The binder in these problems, a nanobody, covers a patch of its target built from helix ends and the loops beside them. The target is a DUF3263 domain-containing protein from Gordonia, and the sequence shown may be only one domain of it.

Target sequence: MNDATELVAYAESWYRYGGGDPDDILVRFGLTEVAYFTRLREALSTDTTLDPAVRDAIDEVASRRIDAGPGHAMPA

Two aromatic residues, W14 and Y17, sit on one side of the patch. Next comes an acidic stretch, D21, D23 and D24, then a helix carrying V27, R28 and E33. R65 and A68 lie on another helix, which runs out into a loop from G69 to H72.

Starting nanobody: QVQLVESGGGLVQAGGSLRLSCAASGSIFGILLMGWYRQAPGKQRELVAAIMDDGDTPYADSVKGRFTISRDNAKNTVYLQMNSLKPGDTAVYYCNLFQEVRGRFYSYWGQGTQVTVSS

Predicted complex (target, then binder):
């Protein structure tokens, strides 16, 4: 299982840019897009290390990615 | 939908330079980022460089100071200037475009361009 710290660190790098490419998430964590963001929201609910504004922004992106459903990679 | 066409790859001696181009066309609405990933045989695909909607340009540590990403918004084209190339830079380089359309997120990939750096 992936460490909650790893999930949050990834989100810190990518939250301003839509939260991360679903293929990258799968390669790094072995998680589907929805699974990653669901676990991320859980990790954020107990996190005390992030700036509250950053935590809220990450949580909002995670909520949007979960609501959008599974990733929609389009062929080139 | 969206098509990405890479060009500029090839064979180059260590210390040399290459410039990759990626032209995007099609149904482009709300680009969040464009960027370059690379994958060497037997290795995981890794981010090389990206250029974000706000102009920020993150780079992989292994390429900082040697690679520069830039974008021509009028042409929907992103470039990767690769200087001081090393054999470890040998990989297929893939262009990526990530966009949001009506609350849905879409990732698009080019077919890749081979970069081979000989010692």
């Amino acid at each position: 299982m992936n460490d909650a710290t790893e999930l949050v660190a990834y989100a810190e790098s990518w939250y301003r840019y839509g939260g991360g490419d679903p293929d990258d998430i799968l390669v790094r964590f072995g998680l589907t897009e929805v699974a990653y963001f669901t676990r991320l929201r859980e990790a954020l609910s107990t996190d005390t290390t992030l700036d509250p504004a950053v935590r809220d922004a990450i949580d909002e992106v995670a909520s949007r990615r979960i609501d959008a459903g599974p990733g929609h990679a389009m062929p080139a | 939908q969206v098509q990405l066409v890479e060009s500029g790859g090839g064979l180059v001696q260590a210390g040399g330079s290459l410039r990759l181009s990626c032209a995007a066309s099609g149904s482009i609405f709300g680009i969040l980022l464009m960027g370059w990933y690379r994958q060497a045989p037997g290795k995981q695909r890794e981010l090389v460089a990206a250029i974000m909607d706000d102009g920020d340009t993150p780079y992989a540590d292994s390429v900082k100071g040697r690679f520069t990403i830039s974008r021509d918004n009028a042409k929907n084209t992103v470039y990767l200037q690769m200087n001081s190339l090393k054999p470890g830079d040998t990989a297929v380089y893939y262009c990526n475009l990530f966009q949001e359309v009506r609350g849905r997120f879409y990732s698009y990939w080019g077919q890749g361009t081979q970069v081979t750096v000989s010692s």

Binder residues are numbered sequentially along this chain. The structures are modelled, and every verdict on binding comes from a computed estimate of interface quality, not from an experiment. For the starting nanobody, the model does not settle on a trustworthy placement against the target.

## Y106E

Problem: Y106 lies in CDR3 of the binder. The mutation swaps a large aromatic side chain for a negatively charged one. What is the expected affinity change for the Y106E variant?

Solution: None to speak of. Neither the tyrosine nor the glutamate has a reliably placed contact, so the structures cannot explain the result. The parent sequence stays as it was.

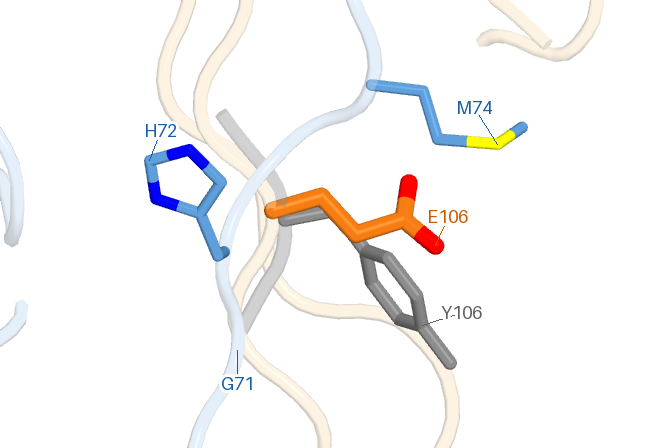
Binder mutation Y106E near target residues G71, H72 and M74, with the old side chain in gray, the new one in orange and the target in blue. In every panel, a dashed line is a polar contact in that particular model; the text goes by what most predictions agree on, which may be fewer bonds.

## Y106D+S107N

Problem: Two neighbors in CDR3 change together: Y106 becomes a short acid, and S107 becomes the larger, still polar asparagine. What's the binding verdict on Y106D+S107N?

Solution: Unfavorable: weaker binding is predicted. There is still no dependable placement before or after, so no contact accounts for the drop, and the pair cannot be split into its two parts. The parent sequence is unchanged.

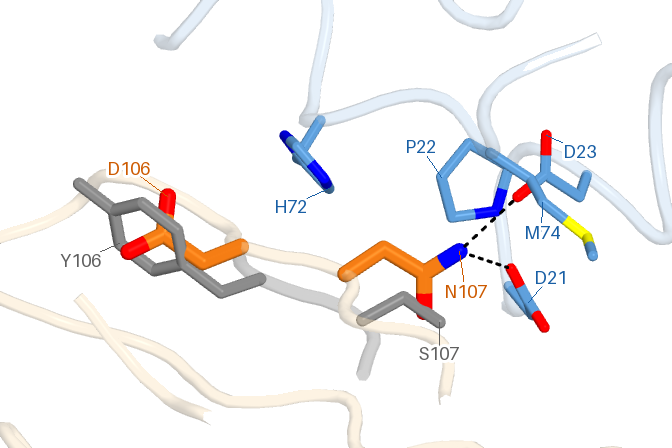
Binder mutations Y106D and S107N near target residues D21, P22, D23, H72 and M74.

## F105N

Problem: F105, also in CDR3, gives up its aromatic ring for a small polar amide. I'm tempted to drop F105N from the panel. Would that mean missing a better binder?

Solution: No, drop it; predicted binding declines. With no trustworthy contacts on either side of the comparison, the cause stays open. One inference is that the loop misses a large hydrophobic side chain here. The parent sequence keeps F105.

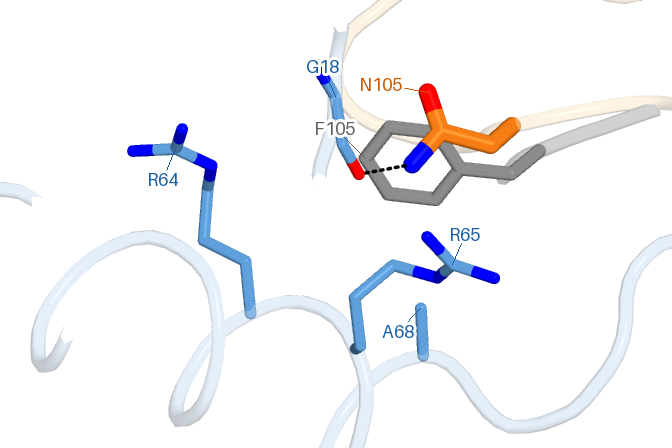
Binder mutation F105N near target residues G18, R64, R65 and A68.

## P58K

Problem: P58 sits in CDR2. Lysine replaces a compact, rigid residue with a long, positively charged one. Tell me whether the P58K variant gains or loses affinity for the target.

Solution: It gains affinity, by prediction. The model now finds a placement, in which K58 hydrogen-bonds to the backbone of the target's S13 and lies against W14. A likely reason is that lysine's side chain can hydrogen-bond, while proline's cannot. The parent sequence now carries K58.

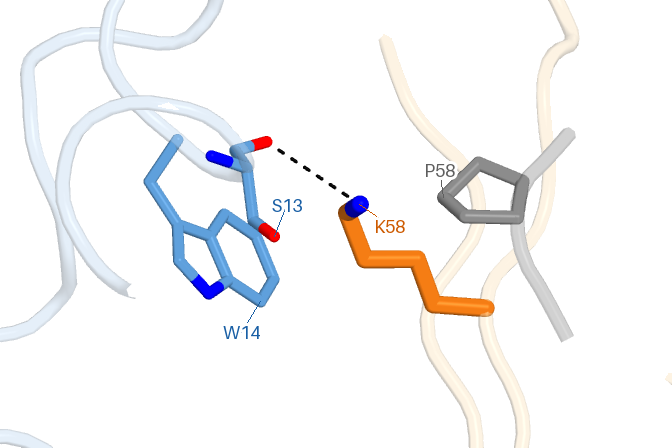
Binder mutation P58K near target residues S13 and W14.

## Y106R

Problem: Y106 changes again, this time to a long, positively charged arginine. Is the Y106R variant worth pursuing for binding?

Solution: Not for binding; the prediction is unchanged. In the parent sequence Y106 rests on the target's H72, and R106 rests on M74 instead. One contact near the target's C-terminal end seems to stand in for another. The parent sequence keeps Y106.

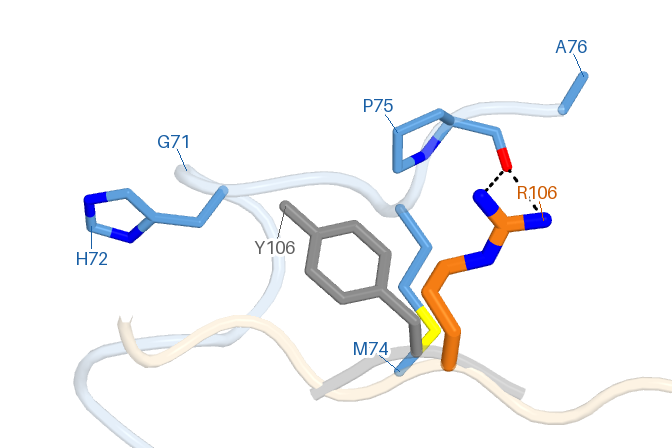
Binder mutation Y106R near target residues G71, H72, M74, P75 and A76.

## L33Y

Problem: L33 is in CDR1. Tyrosine brings an aromatic ring and a polar hydroxyl in place of a purely greasy side chain. Answer with up, down, or flat: how does the L33Y variant affect predicted binding?

Solution: Up. L33 touches only W14, whereas Y33 reaches both W14 and Y17 and hydrogen-bonds to the backbone of D21. The binder's M52 also comes to rest on W14. Perhaps tyrosine's mix of ring and hydroxyl suits this partly aromatic, partly polar spot. Y33 joins K58 in the parent sequence.

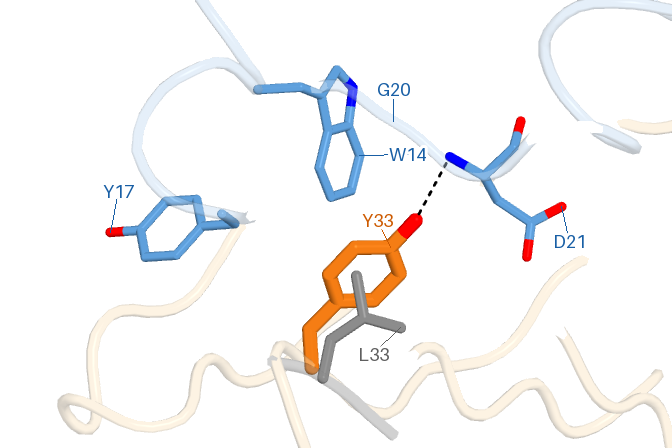
Binder mutation L33Y near target residues W14, Y17, G20 and D21.

## L32M+Y106I

Problem: One mutation trades leucine for methionine in CDR1, and the other replaces the CDR3 tyrosine with isoleucine. What is the expected affinity change for the L32M+Y106I variant?

Solution: A decrease. Residue 32 packs against the target's Y17 either way. Y106 leans on A73 in the parent sequence, while I106 makes only slight contact with H72 and M74. The weaker CDR3 contact may contribute, but the two mutations were not separated. The parent sequence stands.

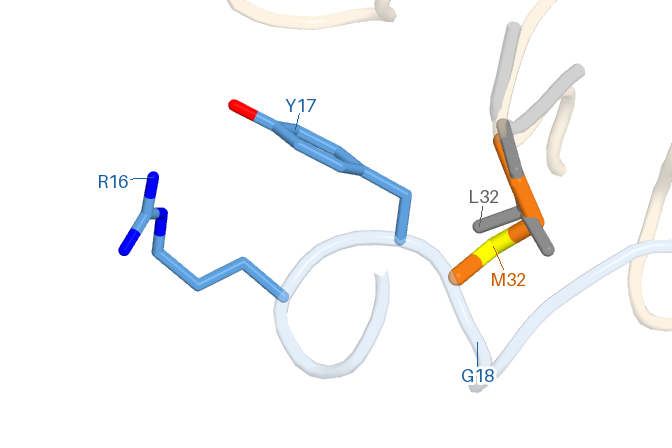
Binder mutation L32M near target residues R16, Y17 and G18.

## Y33G

Problem: Position 33 in CDR1 now loses its side chain altogether, as tyrosine gives way to glycine. What's the binding verdict on Y33G?

Solution: Indifferent: no real change is predicted. Y33 packs on W14 and Y17 and hydrogen-bonds to the backbone of D21; G33 has no lasting contact. The contacts would suggest a loss, so they do not explain this result, and it leaves the value of Y33 in doubt. The parent sequence keeps the tyrosine.

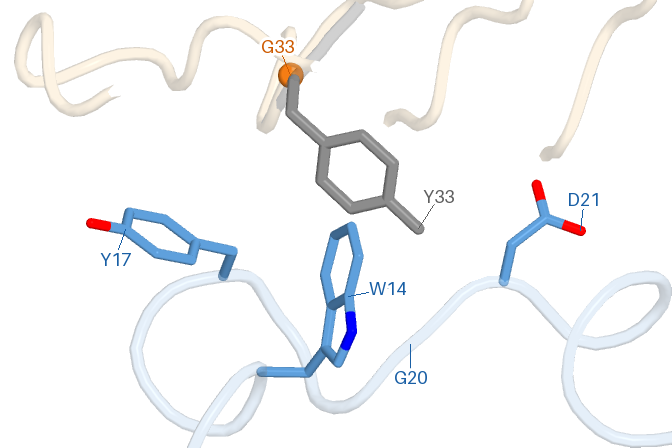
Binder mutation Y33G near target residues W14, Y17, G20 and D21.

## S27D

Problem: S27, in CDR1, swaps a small neutral side chain for a negatively charged one. I'm tempted to drop S27D from the panel. Would that mean missing a better binder?

Solution: No, it is predicted to bind about the same. Neither residue holds a steady contact with the target, which fits a flat result. The parent sequence keeps S27.

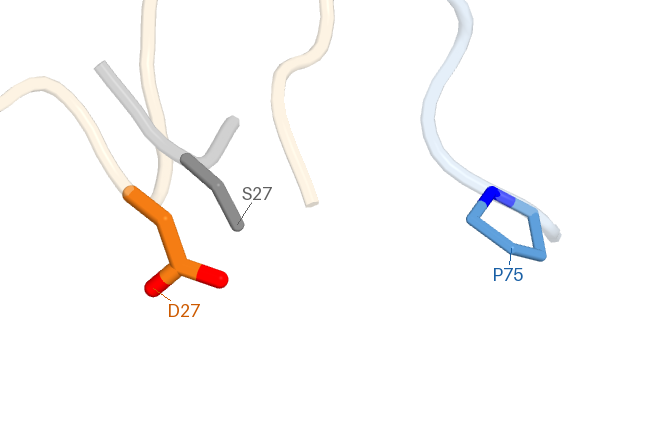
Binder mutation S27D near target residue P75.

## K58W

Problem: The CDR2 lysine becomes tryptophan, exchanging charge for a broad aromatic surface. Tell me whether the K58W variant gains or loses affinity for the target.

Solution: Neither; predicted affinity is unchanged. K58 hydrogen-bonds to the backbone of S13 and packs on W14 and Y17. W58 gives up the hydrogen bond but covers W14 and R28, while L47 picks up D24, and Y106 and Y108 both pick up M74. Aromatic packing may offset the lost hydrogen bond. The parent sequence keeps K58.

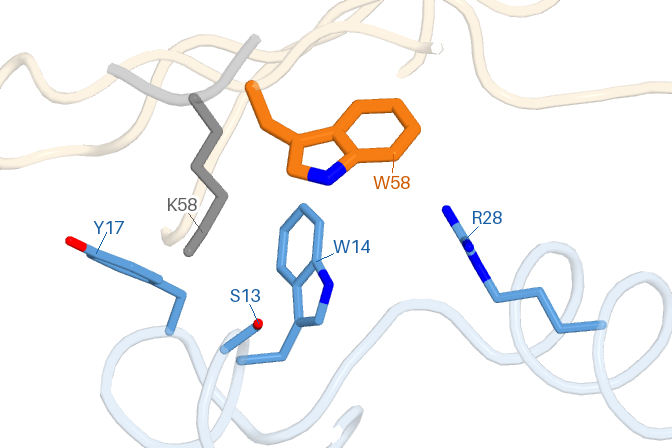
Binder mutation K58W near target residues S13, W14, Y17 and R28.

## A50L

Problem: A50 is a small residue in CDR2, and leucine is a larger hydrophobic one. Is the A50L variant worth pursuing for binding?

Solution: Yes, it is predicted to bind better. A50 just grazes W14; L50 packs on W14 and Y17. Elsewhere, T57 gains a hydrogen bond from its backbone to Y17, and F98 reaches R65. In exchange, L32 lets go of Y17, M52 lets go of W14, and Y33 loses its hydrogen bond to D21. The extra greasy surface against two target aromatics is a plausible reason for the net gain. The parent sequence now includes L50.

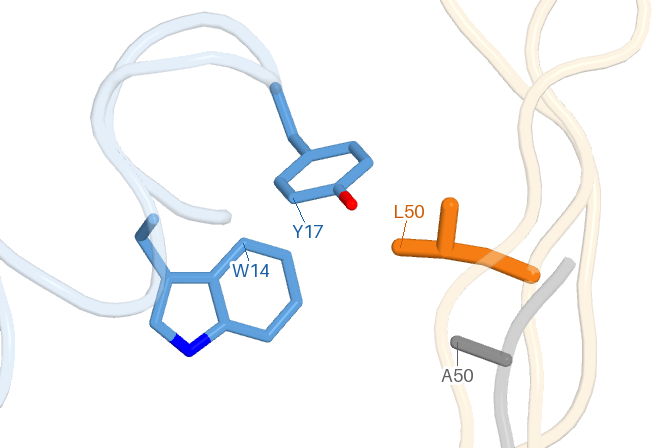
Binder mutation A50L near target residues W14 and Y17.

## F98L+R104K

Problem: Two CDR3 residues change to close relatives: phenylalanine to a smaller hydrophobic leucine, and arginine to lysine, which keeps the positive charge. Answer with up, down, or flat: how does the F98L+R104K variant affect predicted binding?

Solution: Up. F98 packs on G20, D21, P22 and R65, and L98 keeps only D21. R104 contacts H72, with a hydrogen bond; K104 hydrogen-bonds to the backbone of A68 and packs on G71, which Y106 now touches too. E100 loses a salt bridge with R64, and F105 loses A68. This tally does not plainly favor the change, and neither mutation can claim the gain alone. Both enter the parent sequence.

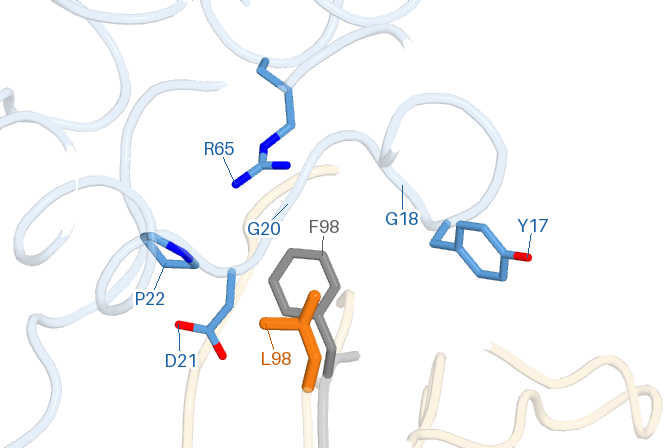
Binder mutation F98L near target residues Y17, G18, G20, D21, P22 and R65.

## F105G

Problem: Glycine strips the side chain from F105 in CDR3. What is the expected affinity change for the F105G variant?

Solution: A large decrease. F105 packs on R65; G105 offers only a backbone hydrogen bond to E33. E100, G103 and Y106 gain contacts, but Q44 loses its hydrogen bond to the backbone of V27, and K104 loses both A68 and G71. Removing a large aromatic side chain probably costs more than the new contacts return. The parent sequence keeps F105.

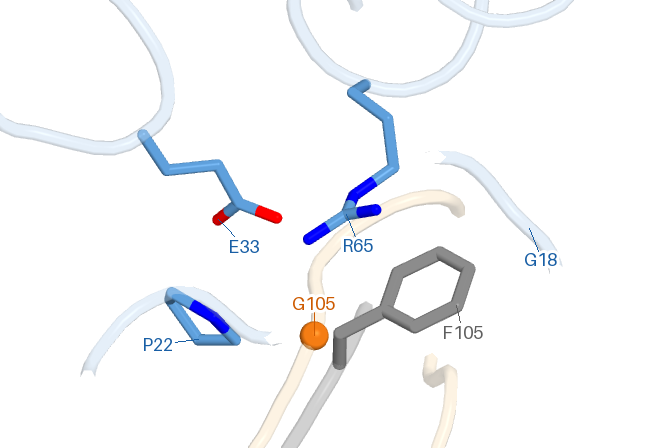
Binder mutation F105G near target residues G18, P22, E33 and R65.

## K58P

Problem: Position 58 in CDR2 goes back to proline, now within the improved parent sequence. What's the binding verdict on K58P?

Solution: Unfavorable: weaker binding is predicted. K58 hydrogen-bonds to S13, both backbone and side chain, and packs on W14 and Y17. P58 keeps only Y17. Q44 also loses V27, and L50 loses Y17, despite new contacts from D56 and F105. Proline's side chain cannot replace the hydrogen bonds, a likely part of the loss. K58 stays in the parent sequence.

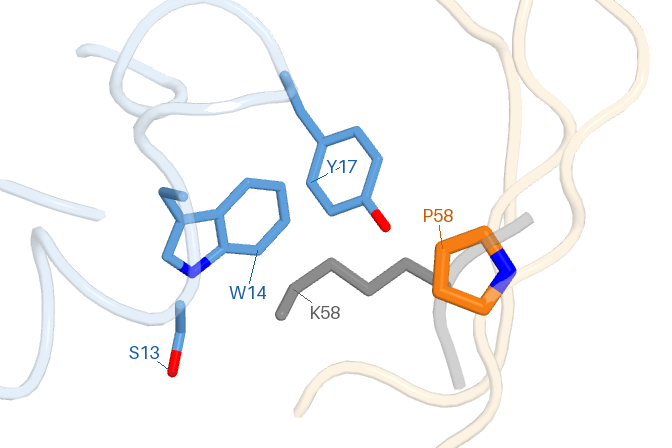
Binder mutation K58P near target residues S13, W14 and Y17.

## D56N+Y106K

Problem: In CDR2, D56 loses its negative charge; in CDR3, Y106 trades its ring for a positive charge. I'm tempted to drop D56N+Y106K from the panel. Would that mean missing a better binder?

Solution: No, drop it; predicted binding declines. Residue 56 only brushes Y17 before and after. Y106 packs on G71 and H72, but K106 holds nothing steadily, and S107 loses P22. The lost CDR3 packing may matter, though the pair leaves the blame unassigned. The parent sequence is unchanged.

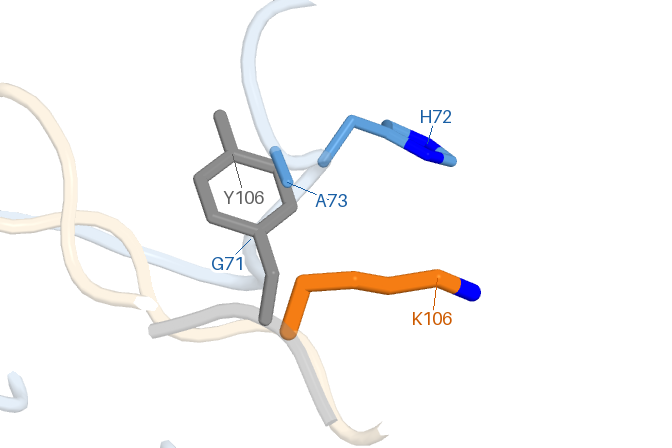
Binder mutation Y106K near target residues G71, H72 and A73.

## F105T

Problem: Threonine at position 105 is smaller than phenylalanine and carries a hydroxyl instead of a ring. Tell me whether the F105T variant gains or loses affinity for the target.

Solution: It loses affinity, by prediction. T105 still packs on R65 and even adds a hydrogen bond to it, so the contact list alone does not show the loss. A reasonable inference is that threonine's smaller, non-aromatic surface is a poor substitute. The parent sequence keeps F105.

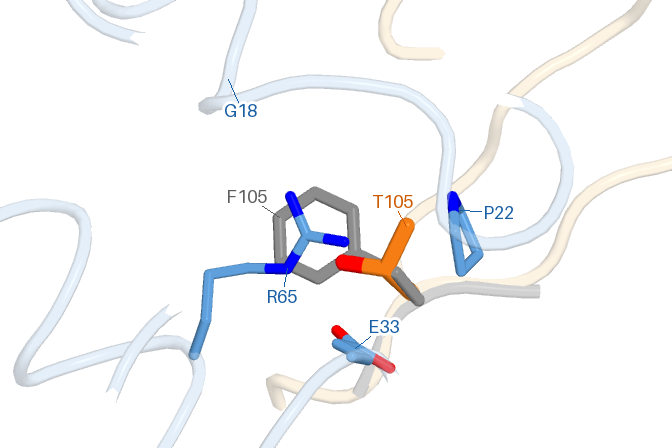
Binder mutation F105T near target residues G18, P22, E33 and R65.

## K58N+Y108S

Problem: The CDR2 lysine becomes a shorter, uncharged asparagine, and Y108 in CDR3 becomes a small serine. Is the K58N+Y108S variant worth pursuing for binding?

Solution: No, it is predicted to bind worse. N58 keeps Y17 but loses W14 and both hydrogen bonds to S13. Residue 108 has no steady contact in either version. Q44 also loses V27, and T57 loses its hydrogen bond to Y17. Asparagine's shorter reach may be part of the reason, but the mutations were not tested apart. The parent sequence stands.

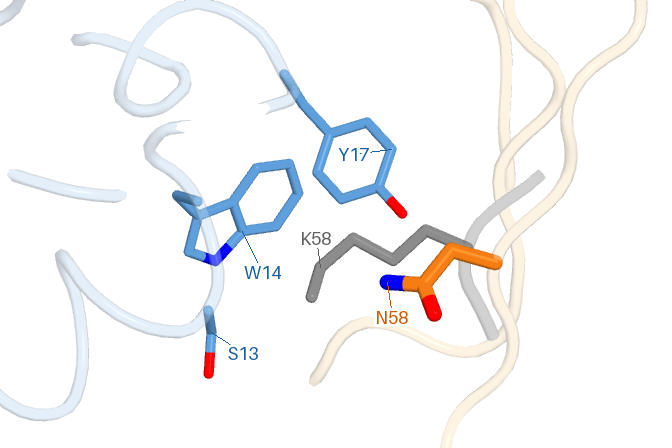
Binder mutation K58N near target residues S13, W14 and Y17.

## G103I

Problem: G103, in CDR3, acquires a bulky, branched hydrophobic side chain. Answer with up, down, or flat: how does the G103I variant affect predicted binding?

Solution: Down. G103 only skims A68, while I103 packs on it firmly. Next door, however, K104 loses its hydrogen bond to the backbone of that same A68. The added bulk may disturb its neighbor, costing more than it earns. The parent sequence keeps G103.

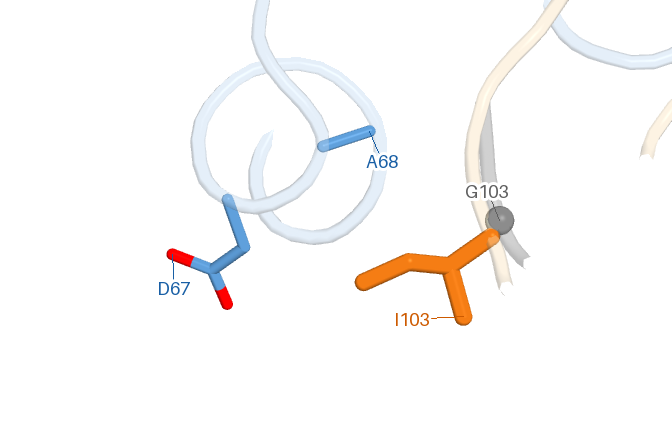
Binder mutation G103I near target residues D67 and A68.

## What this target wants

The best design overall is the parent sequence that combines P58K, L33Y, A50L, F98L and R104K. It is predicted to bind far better than the starting nanobody, and the model places it with confidence.

Final nanobody: QVQLVESGGGLVQAGGSLRLSCAASGSIFGILYMGWYRQAPGKQRELVALIMDDGDTKYADSVKGRFTISRDNAKNTVYLQMNSLKPGDTAVYYCNLLQEVRGKFYSYWGQGTQVTVSS

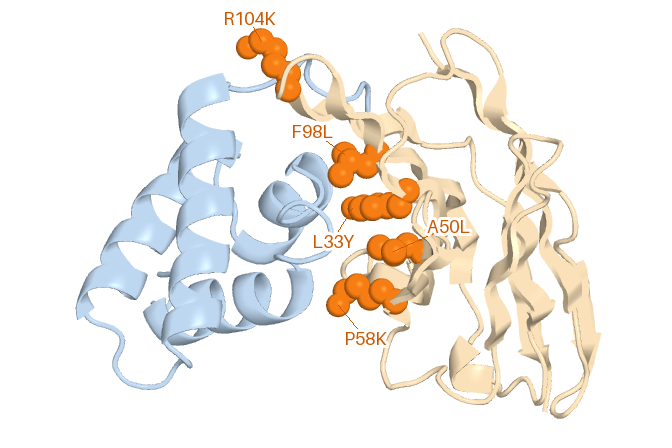
The whole final complex, with the target in pale blue, the binder in pale orange and the side chains that differ from the start as orange spheres.

The predictions favor a binder that covers W14 and Y17 with hydrophobic surface and hydrogen-bonds beside them. At position 50, leucine is favored over alanine. At 58, lysine serves well through S13, W14 and Y17; tryptophan matches it, proline falls short, and asparagine looks poor, though it was tried only alongside Y108S. Tyrosine at 33 improves on leucine, yet glycine later scores level with it, so that lesson is tentative.

In CDR3, the clearest message is to keep phenylalanine at 105, near R65: asparagine, threonine and especially glycine are all predicted to weaken binding. Glycine at 103 is better left without bulk. Leucine at 98 and lysine at 104 help as a pair, with their shares unknown. Position 106 tolerates glutamate or arginine; the aspartate, isoleucine and lysine versions fared worse, but always with a second mutation.

The final model also shows N96 and S107 hydrogen-bonding to D21, W109 to D23, and Q44 to the backbone of V27. These polar contacts look worth preserving, although no variant tests any of them on its own.